# Designing a minibinder for an actinomycete DUF4258 protein

The target is a DUF4258 domain-containing protein from Actinomycetes.

Target sequence: MPRKITIHGEERLRQRGITREDVESALNRPHRVKPGQLGSKWVYGYDTEGRILKVCISTNDENTVITAARPDSN

Starting binder: HNAREEVRREVKEDIRYAIIALLGDINDLTDKLVKGLARNPGSERARRRIIRDFIRQFIESVAQFLRHLAEILRKAAQ

A model of the two together, with the target as the first chain:
């Protein structure tokens, strides 16, 4: 099932060096799920290189990816 | 009739997504700030740099949000 990435998500993925494959890998290999704000949730999963990636999806449409980030990129 | 309502719903959802992304960025920046200050309790130079980086990144996040909002509104006017 193809996932839709919002315009904001596409730009943030590009800026952060996160590929669509990384996002799909993390969503298919979830480790932890946390609630988000305004009808969203954060899926913590493993990217294509086995690193933790957090992916924000809409709870109204779980095929919509809002953004993604690496939680250790502090 | 349904087309107009779909456009309104899509605009509302896109704005909601932009807000969610901004809140996520701000939360991450705040966590980085708090952790950075806690790790550098005696270094005035490190503390000033950490605060400056937070302010810069916060401004960048807001600017990006405003650009995305403008794009959403521009597409809605077409």
């Amino acid at each position: 099932m193809p996932r839709k990435i919002t315009i904001h998500g596409e730009e943030r993925l590009r800026q952060r060096g996160i590929t669509r494959e990384d996002v799909e890998s993390a969503l298919n290999r979830p480790h932890r799920v946390k609630p988000g704000q305004l009808g969203s949730k954060w899926v913590y999963g493993y990217d294509t290189e086995g690193r933790i990636l957090k992916v924000c999806i809409s709870t109204n449409d779980e095929n919509t990816v809002i953004t993604a980030a690496r939680p250790d990129s502090n | 009739h349904n087309a107009r309502e779909e456009v309104r719903r899509e605009v509302k959802e896109d704005i909601r997504y932009a807000i969610i992304a901004l809140l996520g960025d701000i939360n991450d920046l705040t966590d980085k700030l708090v952790k950075g200050l806690a790790r550098n309790p005696g270094s005035e130079r490190a503390r000033r740099r950490i605060i400056r980086d937070f302010i810069r990144q916060f401004i960048e996040s807001v600017a990006q949000f405003l650009r995305h909002l403008a794009e959403i509104l521009r597409k809605a006017a077409q």

Every structure and binding change here is a computer's prediction, not an observation.

## The binder's first helix and the loop beyond

We begin with Y17->I, L23->K and K35->W. In the first helix, Y17 lies against target T6, S58, T64 and I66, L23 meets target Q37, and K35 has no lasting partner. True or false: these swaps weaken binding?

True, the prediction is weaker, so the starting design remains our incumbent, the best so far. K23 still meets Q37 and W35 finds target N74, but I17 reaches only I66. Shrinking residue 17 may be the cost, though the swaps aren't tested separately.

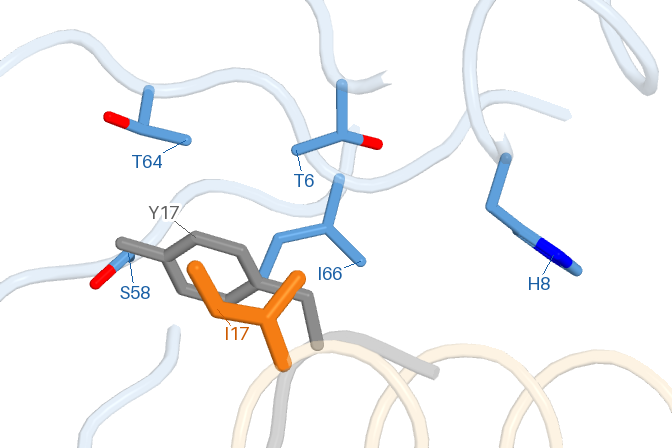
Y17->I beside target T6, S58, T64 and I66, with the old side chain gray, the new one orange and target residues blue. Only one of the repeated predictions is pictured each time, with dashes for its possible hydrogen bonds; the text counts only contacts that most of the models share.

Could S43->D, at a loop position with no steady reach to the target, tighten the hold?

No, the predicted hold stays similar, and the incumbent stands. D43 also makes no stable contact, which probably explains the indifference.

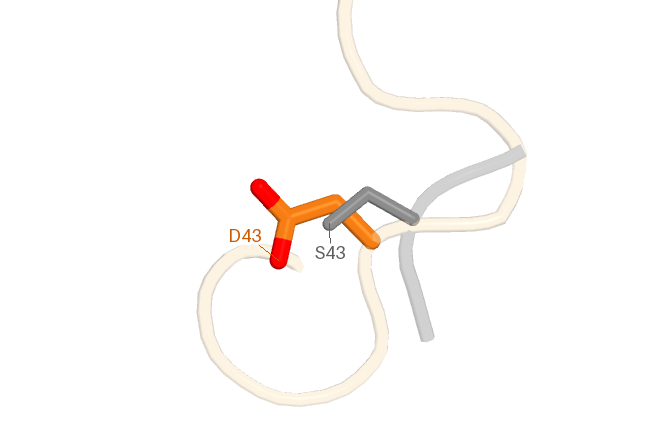
S43->D, with no target residue near enough to draw.

Now take D14->Q, R16->A and I19->S. D14 grazes target H8, R16 hydrogen-bonds to target S58 and the backbone of L38 and G39, and I19 rests against that L38. Might this variant bind more poorly?

Yes, poorer binding is expected. Q14 and A16 engage nothing, and S19 only brushes L38. The smaller side chains plausibly give up both hydrogen bonds and nonpolar contact.

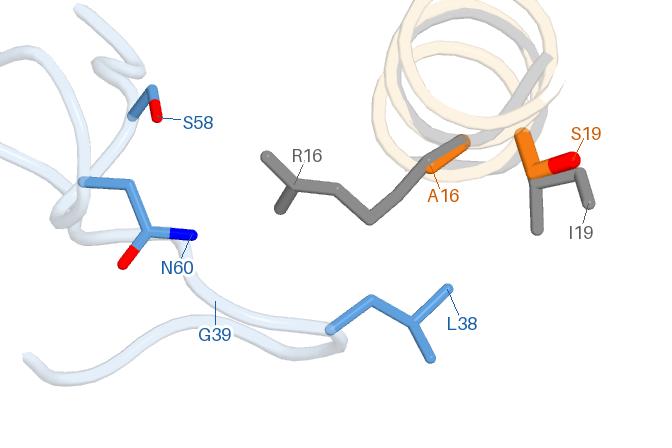
R16->A and I19->S near target L38, G39, S58 and N60.

A18 sits against H8, in a target helix. Where would you sort A18->L: stronger, weaker or no change?

Stronger, by prediction, and L18 enters the incumbent. It still meets H8, which binder Q64 now touches too, while losing its hydrogen bond to target Q15. Leucine probably covers more of the histidine ring than alanine can.

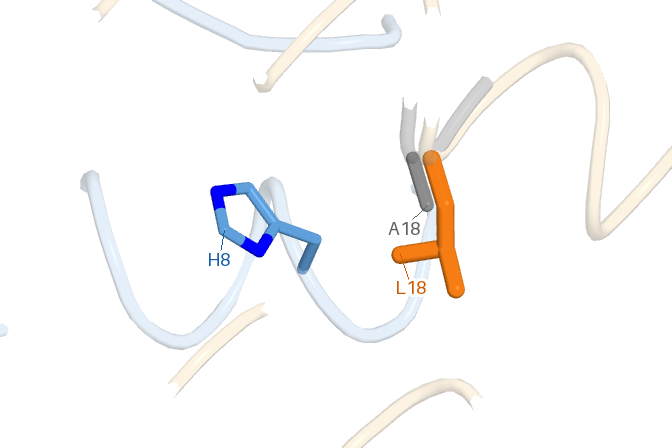
A18->L beside target H8.

I20 nestles among target L38, S40 and I66. True or false: I20->L boosts affinity?

False; predicted affinity falls sharply. L20 keeps those neighbors and adds target Q37, while binder L23 loses Q37. The contacts hardly explain so large a drop, but the two isomers branch differently, so shape may be what matters.

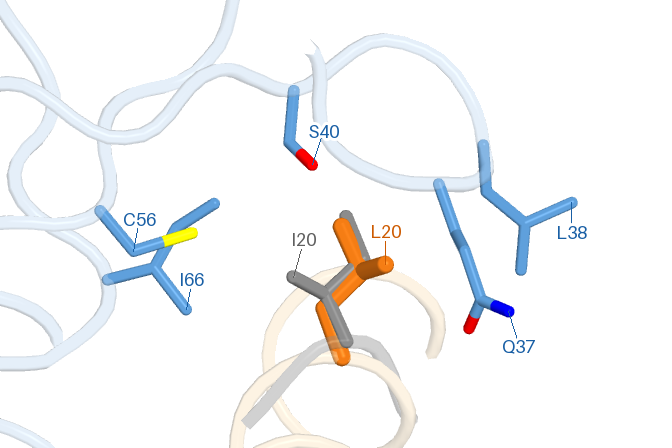
I20->L among target Q37, L38, S40, C56 and I66.

## Where both helices meet the target

Consider R16->Q, L18->N and H68->T. R16 hydrogen-bonds to target L38 and S58, and L18 covers target H8. H68, in the second helix, touches target I7, H8 and E11, hydrogen-bonding to the latter two. True or false: this set weakens binding?

True, in the prediction. N18 gains a hydrogen bond to H8, but Q16 has no partner, and T68 keeps I7 and H8 without hydrogen bonds or E11. One new polar link apparently cannot repay the losses.

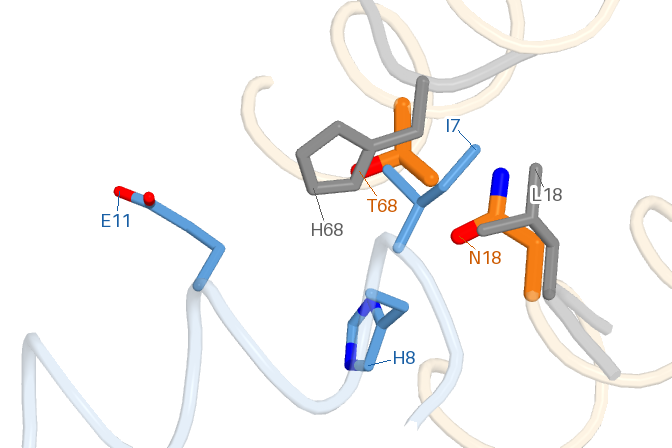
H68->T and L18->N beside target I7, H8 and E11.

Next come Y17->F, A21->V and R39->L. Y17 spans target T6, S58, T64 and I66, A21 touches target H8, and R39 is unengaged. Could these tighten the hold?

No, the modelled hold is much looser. F17 loses S58, V21 meets target R12 and T67 instead of H8, and L39 stays free. The missing tyrosine hydroxyl or extra bulk at 21 could be responsible.

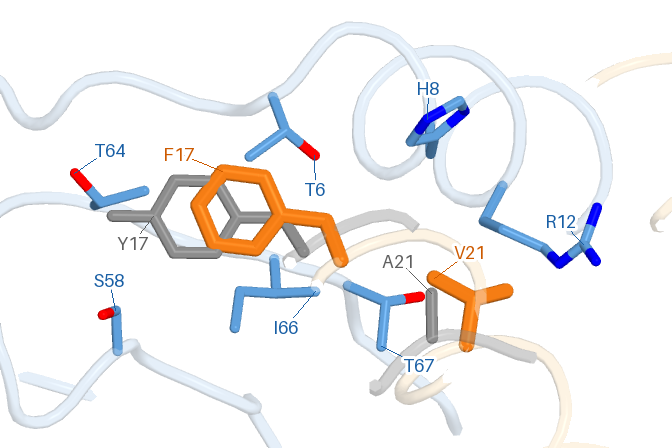
Y17->F and A21->V with target T6, H8, R12, S58, T64, I66 and T67.

What about L23->T, D25->E and D28->N? L23 leans on target Q37, while D25 forms salt bridges with target R12 and R16, and D28 with target K54. Might binding suffer?

Yes, it is expected to. E25 keeps its bridges and adds a hydrogen bond to target H8, but T23 scarcely reaches Q37 and neutral N28 cannot bridge to K54. Binder R16 and Q64 also lose hydrogen bonds, so the lost charge is only one suspect.

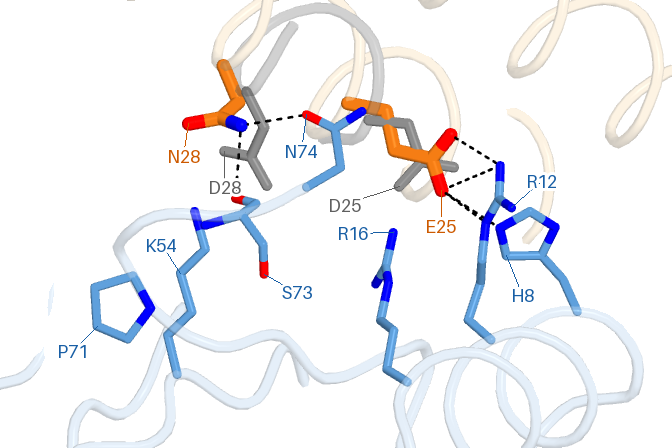
D25->E and D28->N near target H8, R12, R16 and K54.

Take R16->S, I19->E and H68->K. R16 bonds to target L38 and S58, I19 touches L38, and H68 engages target I7, H8 and E11. Stronger, weaker or no change?

Far weaker, by prediction. No reliable bound arrangement emerges, so there are no new contacts to read. Disturbing both helices' footholds at once may be too much.

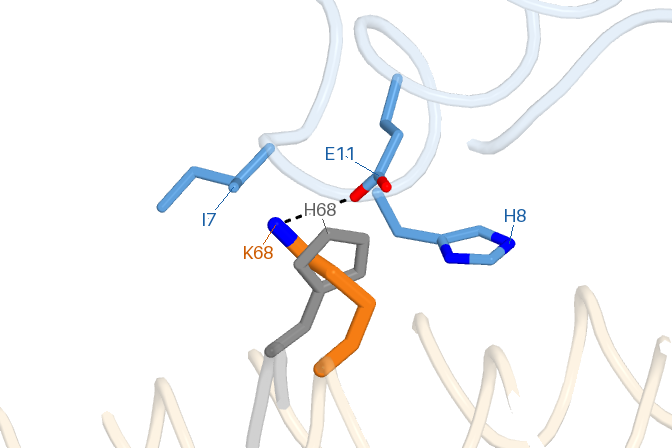
H68->K shown with target I7, H8 and E11.

Now try N2->S, D31->N and E71->R. N2 and D31 have no regular target partner, and E71, in the second helix, skims target I7. True or false: affinity rises?

True, predicted affinity goes up, and all three join the incumbent. S2 and N31 remain unengaged, R71 only skims I7, and binder H68 even loses its hydrogen bond to target H8. These contacts don't explain the gain.

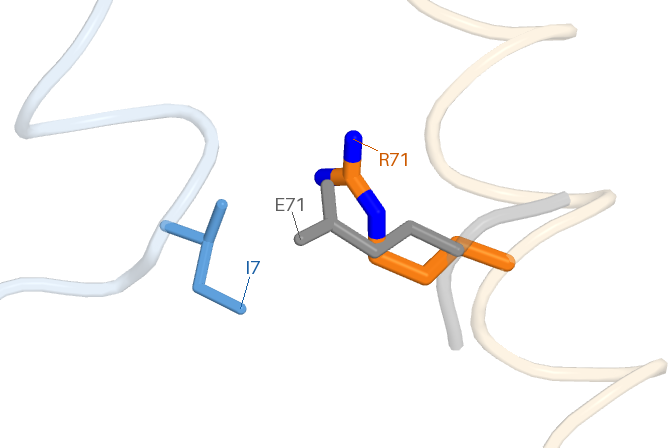
E71->R next to target I7.

Suppose we make L23->H, H68->R and R71->V. L23 meets target Q37, H68 touches target I7 and H8 and hydrogen-bonds to E11, and R71 brushes I7. True or false: binding weakens?

True, it is computed to be weaker. H23 retains Q37, but R68 holds only I7 and V71 loses touch. Arginine may fit poorly where the compact histidine ring sat.

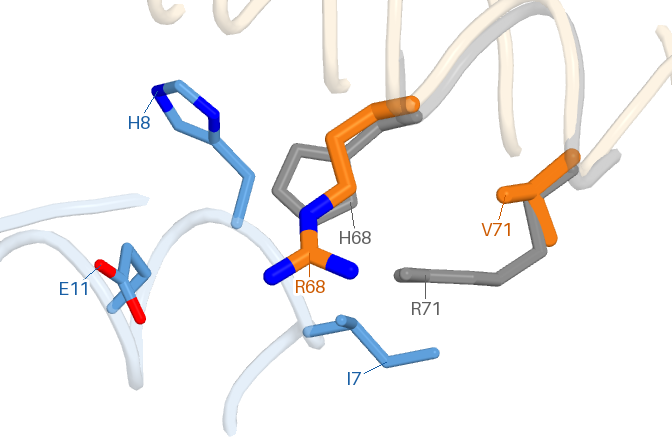
H68->R and R71->V near target I7, H8 and E11.

## The target's strands and the helix carrying H8

In the incumbent, Y17 covers target T6, T64 and I66. Could Y17->E give a tighter hold?

No, a looser one is predicted. E17 keeps T6 and I66 but loses T64. This largely uncharged patch seems to suit tyrosine's broad ring and hydroxyl better than a carboxylate.

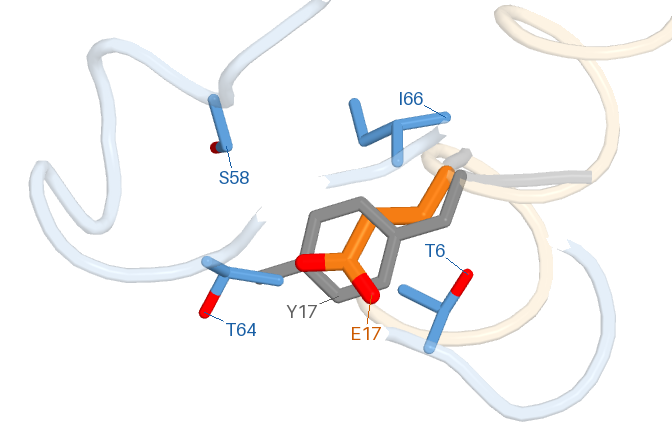
Y17->E against target T6, S58, T64 and I66.

Consider V11->A, E60->K and Q64->F. V11 and E60 lack steady target contacts; Q64, in the second helix, touches target H8 and E11 and hydrogen-bonds to E11 and R12. Might this variant bind more poorly?

No; it is predicted to bind far better and becomes the incumbent. A11 and K60 stay unengaged, while F64 lies across H8, E11 and R12. Elsewhere, binder Y17 gains a hydrogen bond to target S58, A21 shifts from target H8 to T67, and R71 settles against target I7. An aromatic face can cover histidine and the carbon stretches of charged side chains, making F64 a plausible, though not isolated, cause.

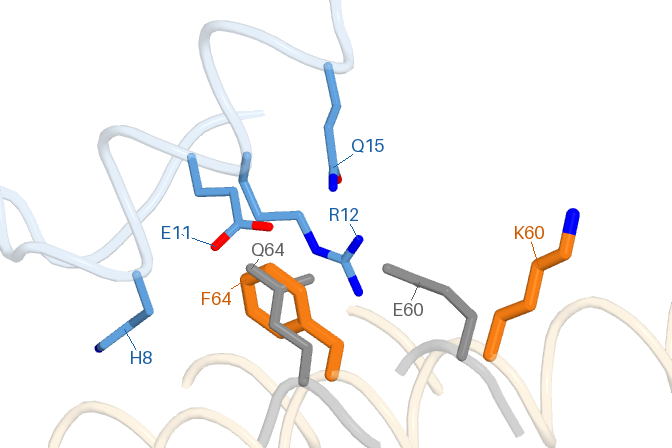
Q64->F and E60->K with target H8, E11, R12 and Q15.

H68 rests against target I7 and H8 and hydrogen-bonds to E11. How would you sort H68->K alone: stronger, weaker or no change?

Much weaker, in the prediction. K68 forms a salt bridge with E11 but leaves I7 and H8, while binder R67 loses its own bridge to E11 and Y17 loses target S58. Charge pairing seems a poor substitute for the ring's fit.

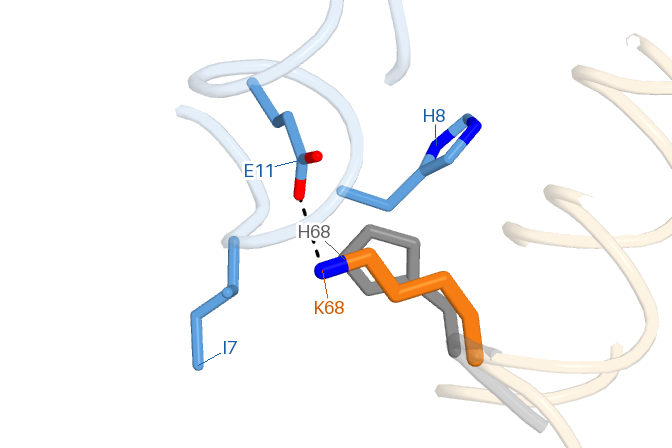
H68->K beside target I7, H8 and E11.

I19 touches L38 in a target loop. True or false: I19->Y boosts affinity?

False; predicted affinity stays about level, so the incumbent keeps I19. Y19 meets the same L38, suggesting that either bulky side chain can cover it.

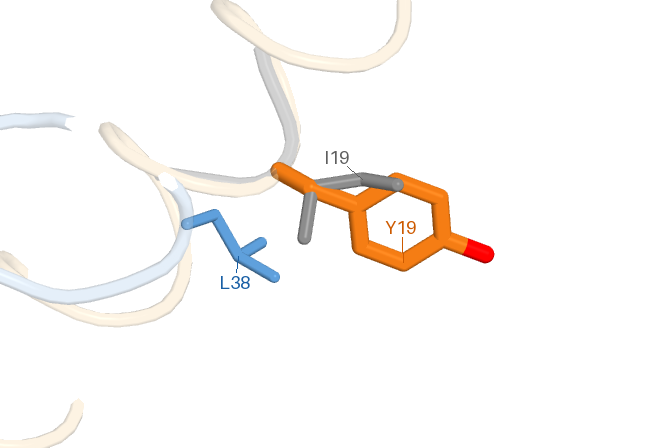
I19->Y next to target L38.

Now for G24->L, R67->K and R71->K. G24 grazes W42 on a target strand, R67 bridges to target E11, and R71 leans on target I7. True or false: these weaken binding?

True, and the predicted loss is large. L24 contacts W42 and K67 keeps the bridge, but K71 loses I7, and binder A21 and L23 lose target T67 and Q37. Leucine may wedge the first helix away where glycine let it sit close.

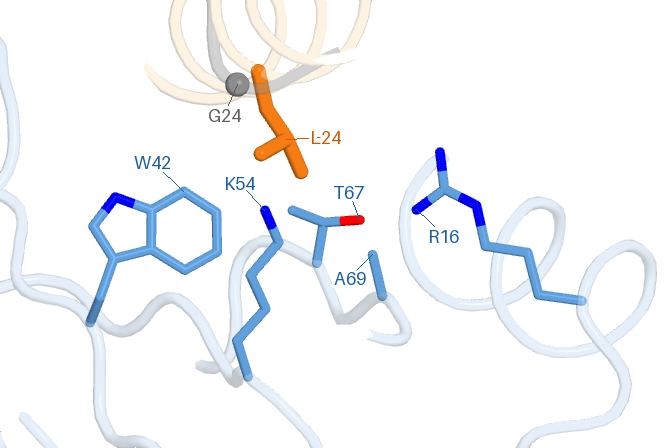
G24->L among target R16, W42, K54, T67 and A69.

Could R39->Q, F64->V and R71->G tighten the hold? R39 has no partner, F64 covers target H8, E11 and R12, and R71 touches target I7.

No, the computed hold is looser. Q39 just reaches target N74, V64 only grazes the patch the ring covered, and G71 touches nothing. Lost surface at 64 and 71 is a likely reason.

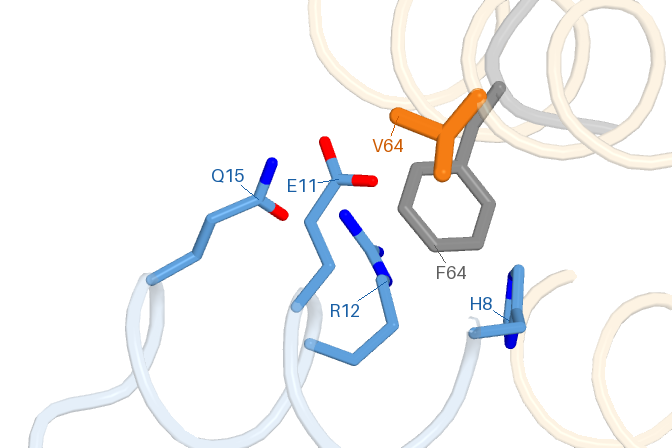
F64->V facing target H8, E11, R12 and Q15.

Might H68->D bind more poorly, replacing the histidine that touches target I7 and H8 and hydrogen-bonds to E11?

Yes, far poorer binding is expected. D68 hydrogen-bonds to H8 but loses I7 and E11, and binder F64 slips off H8 and E11. Repulsion from E11 may contribute, but since lysine also fares badly, histidine's shape probably matters beyond charge.

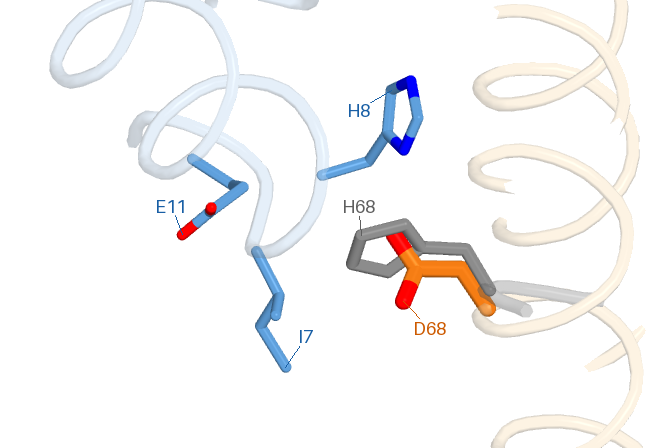
H68->D beside target I7, H8 and E11.

## What this target wants

The best design carries N2->S, V11->A, A18->L, D31->N, E60->K, Q64->F and E71->R. It is predicted to bind far better than the start, with a confidently modelled interface.

Final binder: HSAREEVRREAKEDIRYLIIALLGDINDLTNKLVKGLARNPGSERARRRIIRDFIRQFIKSVAFFLRHLARILRKAAQ

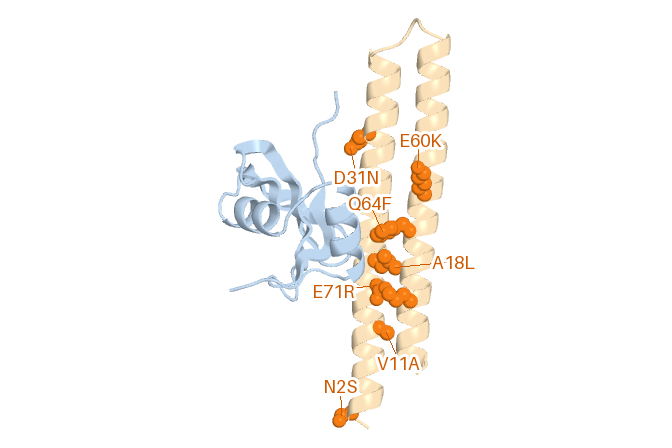
The final complex, with the target pale blue, the binder pale orange and side chains changed from the start as orange spheres.

Against the target's helix, the predictions favor leucine at binder position 18 over H8, phenylalanine at 64 across H8, E11 and R12, and histidine at 68 against I7 and H8, hydrogen-bonded to E11. Binder R67 pairs with target E11 and R71 touches target I7. The evidence for 18 and 68 includes single swaps; that for 64 and 71 comes only from combinations.

Along the target's strands and loops, they favor tyrosine at binder position 17, over T6, S58, T64 and I66, and isoleucine at 20, among L38, S40 and I66. Position 19 accepts isoleucine or tyrosine. Grouped swaps also suggest keeping binder R16 for its bonds to the target backbone, L23 against target Q37, small residues at 21 and 24, and acids at 25 and 28 facing target R12, R16 and K54.

The predictions argue against leucine at 20, glutamate at 17, and lysine or aspartate at 68. On this target, a new salt bridge or hydrogen bond is not expected to make up for losing a side chain that fits.